User: The target is small ribosomal subunit protein bS20 from an Acidimicrobiia bacterium, possibly just one domain of it, and the binder is a nanobody.

Target sequence: MPHTKSQEKRDRQAIANRGRNRAIRSELKTRTRHVEEAAASGDREAAEQALRIAQKRTDQAVAKGVLKKNTANRRKAKLERLVSSL

Starting design: EVQLVESGGGLVQPGGSLRLSCAASGRTFSIYPMAWFRQAPGQEREFVAGIFWPDGITLYADSVRGRFTNSRDNSKNTLYLQMNSLRAEDTAVYYCAARLRDSGPGSRLTDAMDYWGQGTLVTVSS

How does this design sit on the target?

Model: Every structure and binding effect described here is computed, not measured. Residues are numbered sequentially along each chain, without an antibody numbering scheme.

The nanobody covers two helical stretches and the loop between them. In its CDR2, Phe52 rests against target His34 and Glu37, Asp55 pairs with target Arg31, and Ile57 and Leu59 cover a patch around target Ala46. Framework residues Tyr60 and Arg65 hold target Asp43. From CDR3, Arg99 and Asp102 form salt bridges with target Glu37 and Arg33, respectively.

User: What happens with Phe52Thr, Leu59His and Ser107Asn together in the binder?

Model: Phe52 lies against target His34 and Glu37, Leu59 meets target Ala38, Asp43 and Ala46, and Ser107 grazes target Glu37. The variant comes out behind the starting design in the prediction, with no reliable placement. Losing nonpolar surface may be the cause, though no single substitution can be blamed.

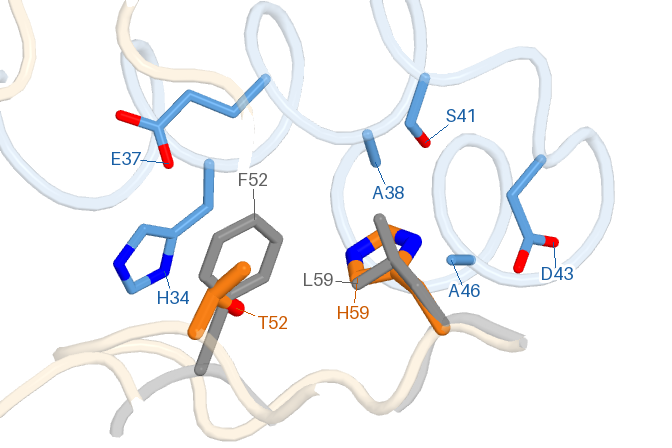
Leu59His and Phe52Thr are overlaid on the earlier pose, with old side chains gray, new ones orange, and target His34, Glu37, Ala38, Ser41, Asp43 and Ala46 blue. Throughout, dashed lines are the polar contacts of just the one model drawn; the description keeps to bonds found in a majority of the models.

User: What about Pro54Lys, Asp55Asn and Asp102Ser?

Model: Pro54 brushes target Arg31, Asp55 pairs with that arginine and hydrogen-bonds to target His34, and Asp102 pairs with target Arg33. The combination is predicted to be harmful, and its binding geometry is uncertain. Removing two acids and adding a lysine probably suits this arginine-rich stretch poorly.

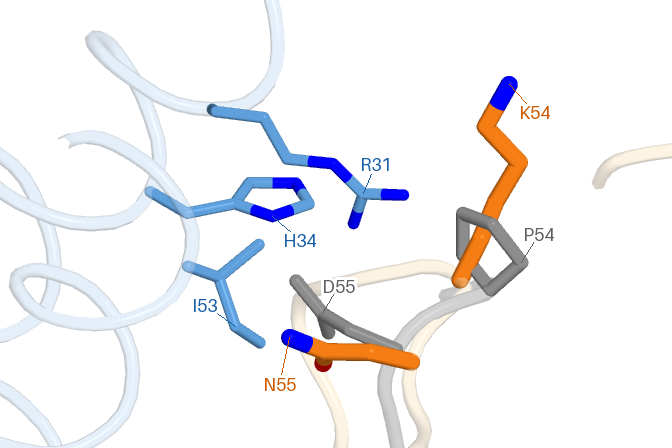
Asp55Asn and Pro54Lys are overlaid on the earlier pose near target Arg31, His34 and Ile53.

User: And Tyr32Glu, Leu59Phe and Ser107Asp?

Model: Tyr32, in CDR1, has no consistent contact, Leu59 meets target Ala38, Asp43 and Ala46, and Ser107 skims target Glu37. This variant comes out ahead in the prediction and becomes the parent sequence, on which further substitutions are made.

Glu32 makes a salt bridge and a backbone hydrogen bond with target Arg33, and both touches and hydrogen-bonds to target His34. Phe59 lies against target Ser41 and Asp43, while Asp107 has no lasting partner. Binder Phe47, Arg99 and Leu109 gain contact with target Ser41, Arg33 and Glu37, respectively, but Asp55 loses its bond to target His34 and Asp102 loses its salt bridge. The glutamate and the larger ring may both contribute, but their effects cannot be separated.

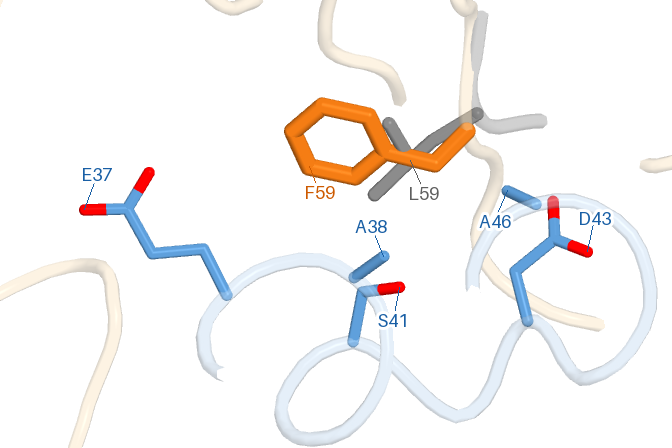
Leu59Phe is shown with target Glu37, Ala38, Ser41, Asp43 and Ala46.

User: How does Thr58Ile fare?

Model: Thr58 has only glancing contact with target Asp43 and Ala46. The substitution is predicted to destabilize the complex greatly, leaving no dependable pose. Such light contacts don't explain this, but the threonine may support the CDR2 segment that presents its neighbors.

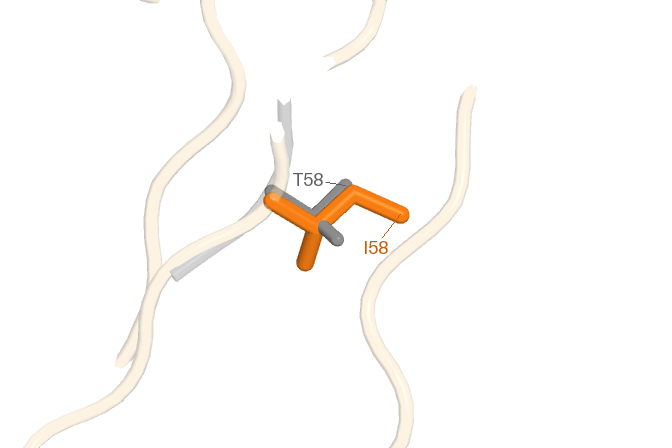
Thr58Ile is shown with no target residue close enough to draw.

User: What does Leu109Ile do?

Model: Leu109, in CDR3, leans on target Glu37 and Ser41. The prediction puts this variant behind the parent sequence. Ile109 keeps no consistent contact, and binder Arg99 stops resting against target Arg33. Branching nearer the backbone may keep isoleucine from filling the same space.

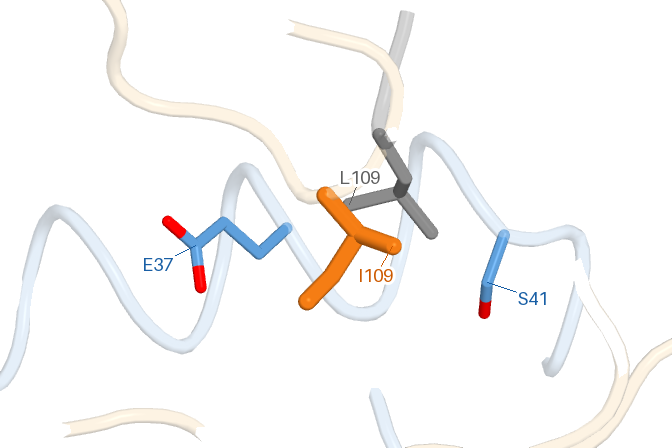
Leu109Ile appears beside target Glu37 and Ser41.

User: And Asp114Asn?

Model: Asp114 sits in CDR3 without a regular target partner. The substitution is predicted to be helpful and joins the parent sequence. Asn114 has no partner either, and binder Arg65 loses some packing against target Asp43, so the contacts don't explain the gain. Removing the charge might affect the loop's shape.

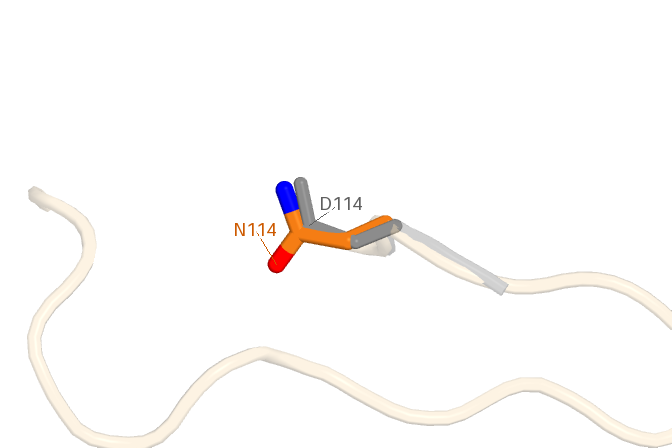
Asp114Asn is shown with no target residue within drawing range.

User: What does Thr58Ile do with Asn114 in place?

Model: Thr58 still just brushes target Asp43 and Ala46. Again the variant comes out far behind in the prediction and cannot be placed reliably. The repeat suggests that threonine's hydroxyl or smaller size matters in both backgrounds.

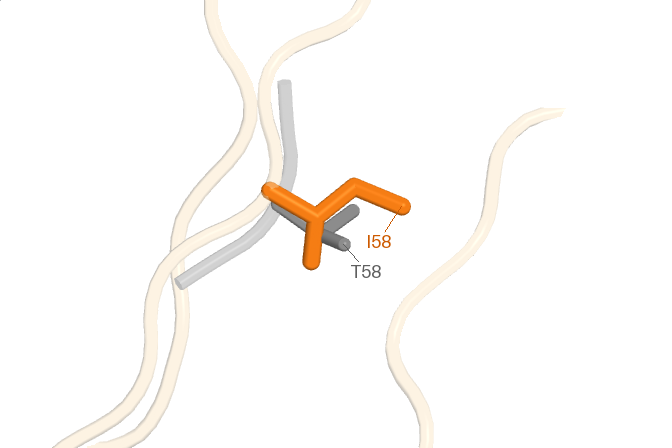
Thr58Ile appears without any target residue near enough to include.

User: What about Leu109Lys?

Model: In this parent sequence, Leu109 contacts target Glu37, Ala40 and Ser41. Lysine is predicted to be very harmful, and no trustworthy arrangement emerges. Although it could in principle pair with the glutamate, the site seems to prefer leucine's nonpolar shape.

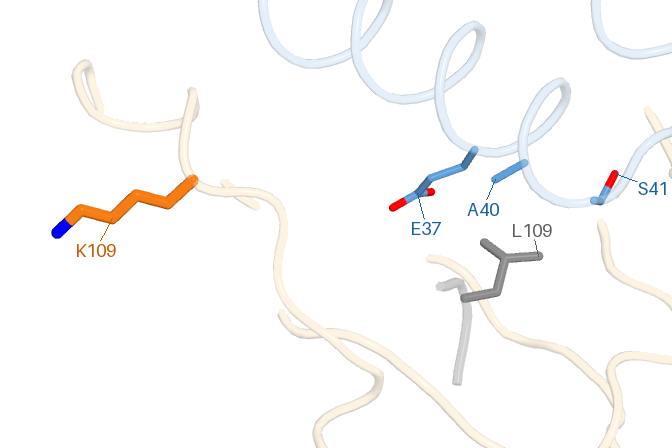
Leu109Lys is overlaid on the earlier pose beside target Glu37, Ala40 and Ser41.

User: How about Ile57Tyr?

Model: Ile57 nestles against target Ala46, Gln49 and Ala50. Tyrosine is predicted to destabilize the complex. It touches target His34 and hydrogen-bonds to the backbone of target Ala46. Binder Asp55 regains its bond to target His34, and Phe52 and Phe59 add contacts, but Glu32 loses its hold on that histidine and its backbone bond to target Arg33. The ring may be too large for the alanine patch, shifting the interface.

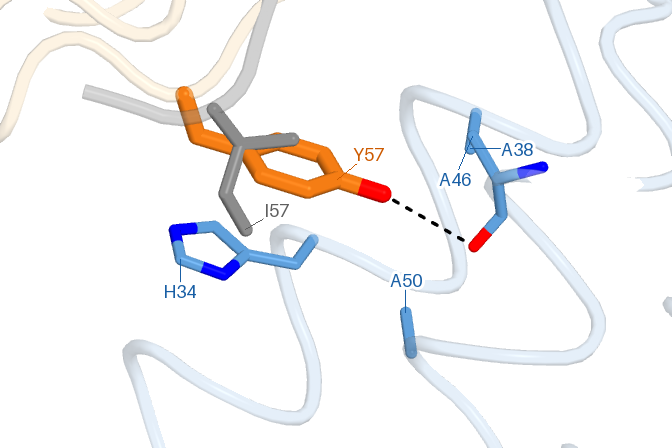
Ile57Tyr is shown with the old binder overlaid on the new pose, near target His34, Ala38, Ala46 and Ala50.

User: What happens with Asp55Ser?

Model: Asp55 forms a salt bridge with target Arg31 and touches target Ile53. The variant comes out behind in the prediction. Ser55 only skims those residues, although binder Arg65 regains packing against target Asp43. The lost charge pair is the likely cost.

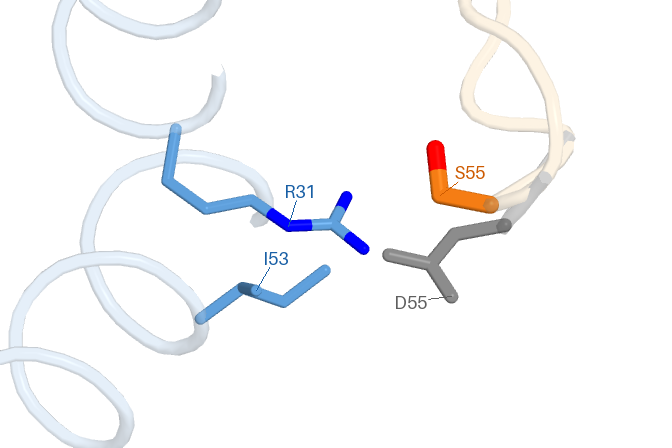
Asp55Ser appears with target Arg31 and Ile53.

User: And Ile57His?

Model: Ile57 covers target Ala46, Gln49 and Ala50. Histidine is predicted to destabilize the complex severely, and the pose is unresolved. Together with the tyrosine result, this suggests that the patch prefers an aliphatic side chain to a ring bearing polar groups.

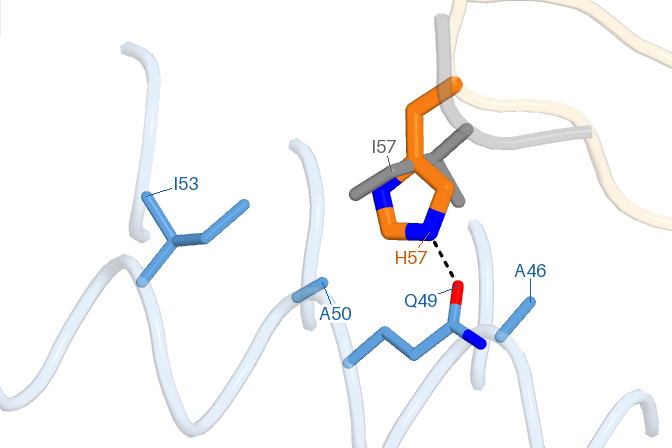
Ile57His is shown near target Ala46, Gln49, Ala50 and Ile53.

User: What about Glu32Arg, Phe52Trp and Trp53His together?

Model: Glu32 engages target Arg33 and His34, Phe52 rests on target His34 and Glu37, and Trp53 grazes that same histidine. In the prediction, this variant falls far behind, with no credible placement. Repulsion from target Arg33 and crowding by the larger Trp52 are both plausible, but neither is isolated.

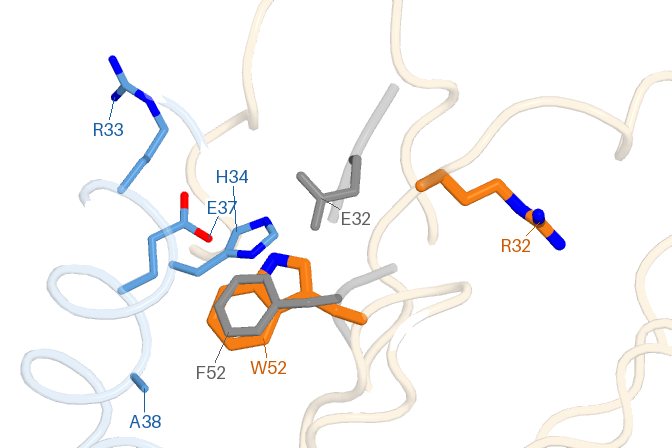
Phe52Trp and Glu32Arg appear with target Arg33, His34, Glu37 and Ala38.

User: And Asp55Gly, Thr58Pro and Phe59Leu?

Model: Asp55 contacts target Arg31 and Ile53, Thr58 brushes target Asp43 and Ala46, and Phe59 meets target Ser41 and Asp43. The set is predicted to be very harmful, and its contacts cannot be read with confidence. Besides the loss of an acid and a ring, flexible glycine and restrictive proline could distort CDR2.

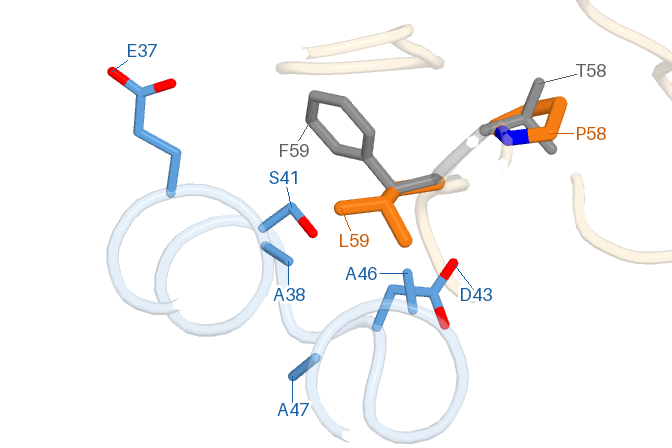
Phe59Leu and Thr58Pro are overlaid on the earlier pose near target Glu37, Ala38, Ser41, Asp43, Ala46 and Ala47.

User: What does Pro33Ile do?

Model: Binder Pro33, in CDR1, lightly touches target Arg33 and Glu37. Isoleucine is predicted to destabilize the complex greatly, leaving the nanobody's position uncertain. The contacts offer little explanation, though a side chain branching next to the backbone may fit poorly here.

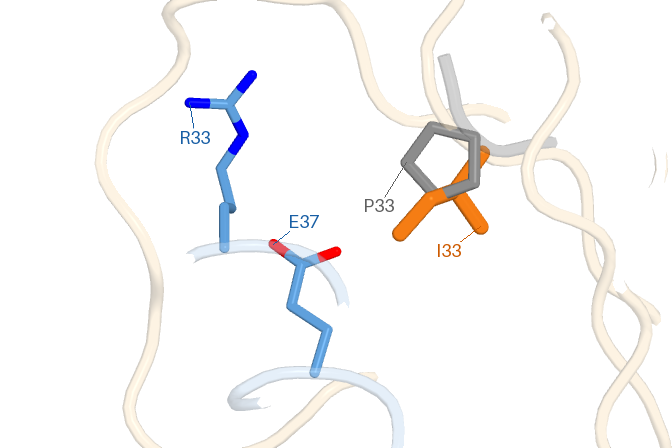
Pro33Ile is shown beside target Arg33 and Glu37.

User: How does Phe59Tyr fare?

Model: Phe59 lies against target Ser41 and Asp43. The prediction places tyrosine behind the parent sequence. Tyr59 keeps both contacts, but binder Glu32 loses its backbone hydrogen bond to target Arg33. Accommodating the hydroxyl may nudge the whole nanobody.

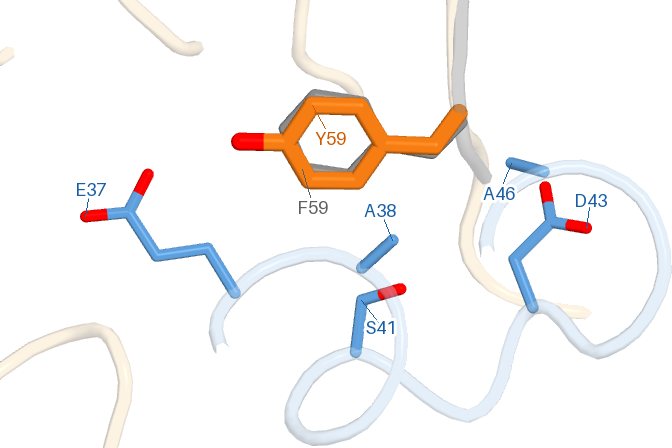
Phe59Tyr appears with target Glu37, Ala38, Ser41, Asp43 and Ala46.

User: And Phe59Ser?

Model: The Phe59 ring spans target Ser41 and Asp43. Replacing it with serine is predicted to be very harmful. Ser59 reaches only the aspartate, while binder Glu32 loses its salt bridge and backbone bond to target Arg33 and its packing against target His34. Bulk here probably helps seat the wider interface.

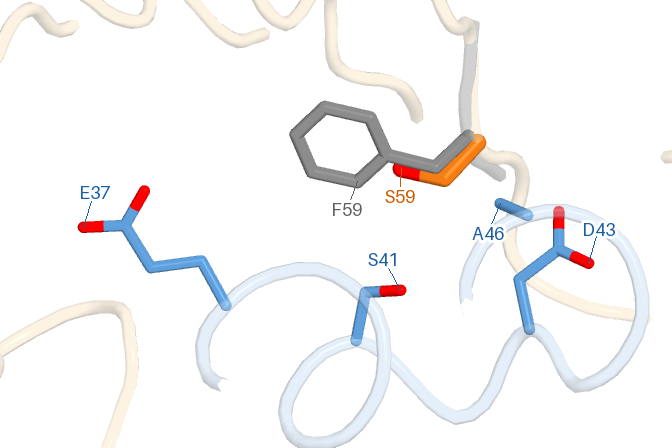
Phe59Ser is shown with target Glu37, Ser41, Asp43 and Ala46.

User: What about Pro33Leu?

Model: Binder Pro33 has only marginal contact with target Arg33 and Glu37. Leucine is predicted to stabilize the complex and enters the parent sequence. Leu33 itself merely grazes target Glu37. Elsewhere, binder Phe59 and Arg65 gain packing against target Ala38 and Asp43, respectively, and Asp102 hydrogen-bonds to target Ser26. Binder Glu32 loses both bonds to target Arg33, and Phe47 leaves target Ser41.

Given the isoleucine result, simply removing proline is unlikely to be the reason. Leucine branches farther from the backbone and may let the nanobody settle differently.

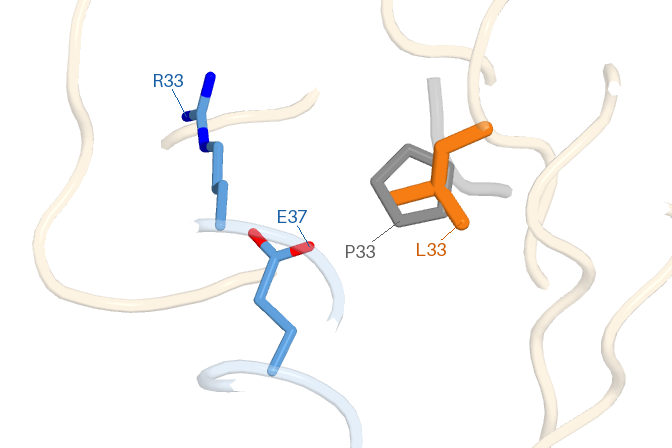
Pro33Leu is shown beside target Arg33 and Glu37.

User: Which design is best overall?

Model: The one carrying Tyr32Glu, Pro33Leu, Leu59Phe, Ser107Asp and Asp114Asn comes out far ahead of the starting design in the prediction, with moderate confidence in its modelled interface.

Final design: EVQLVESGGGLVQPGGSLRLSCAASGRTFSIELMAWFRQAPGQEREFVAGIFWPDGITFYADSVRGRFTNSRDNSKNTLYLQMNSLRAEDTAVYYCAARLRDSGPGDRLTDAMNYWGQGTLVTVSS

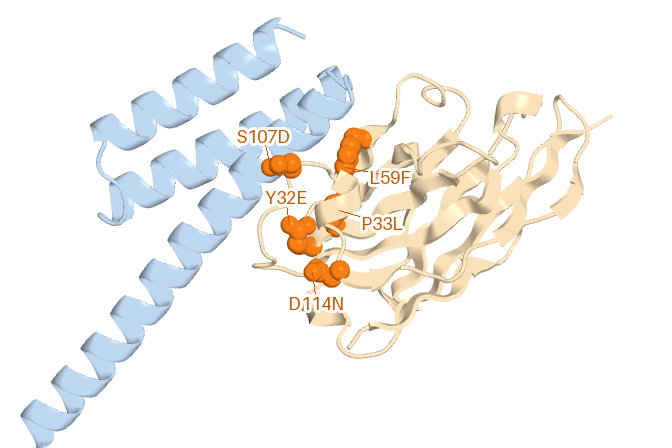
The final complex shows the target in pale blue and the binder in pale orange, with side chains that differ from the start as orange spheres.

User: What does this target want from a binder?

Model: The predictions favor closely fitted nonpolar side chains: aliphatic Ile57 on target Ala46, Gln49 and Ala50, a plain aromatic Phe59 on target Ala38 and Asp43, and Leu109 on target Glu37. Phe52 covers target His34, though it is never changed alone.

Around these, they favor an acid at binder position 55 facing target Arg31. The modelled interface also retains Tyr60 and Arg65 at target Asp43, and Arg99 at target Glu37, all untested by substitution. Binder Glu32 ends with a hydrogen bond to target His34, so its earlier salt bridge appears dispensable. Binder Leu33, Thr58 and Asn114 are favored despite little or no direct contact.

The predictions argue against tyrosine or histidine at binder position 57, serine or tyrosine at 59, isoleucine or lysine at 109, isoleucine at 33 or 58, and removing the acid at 55.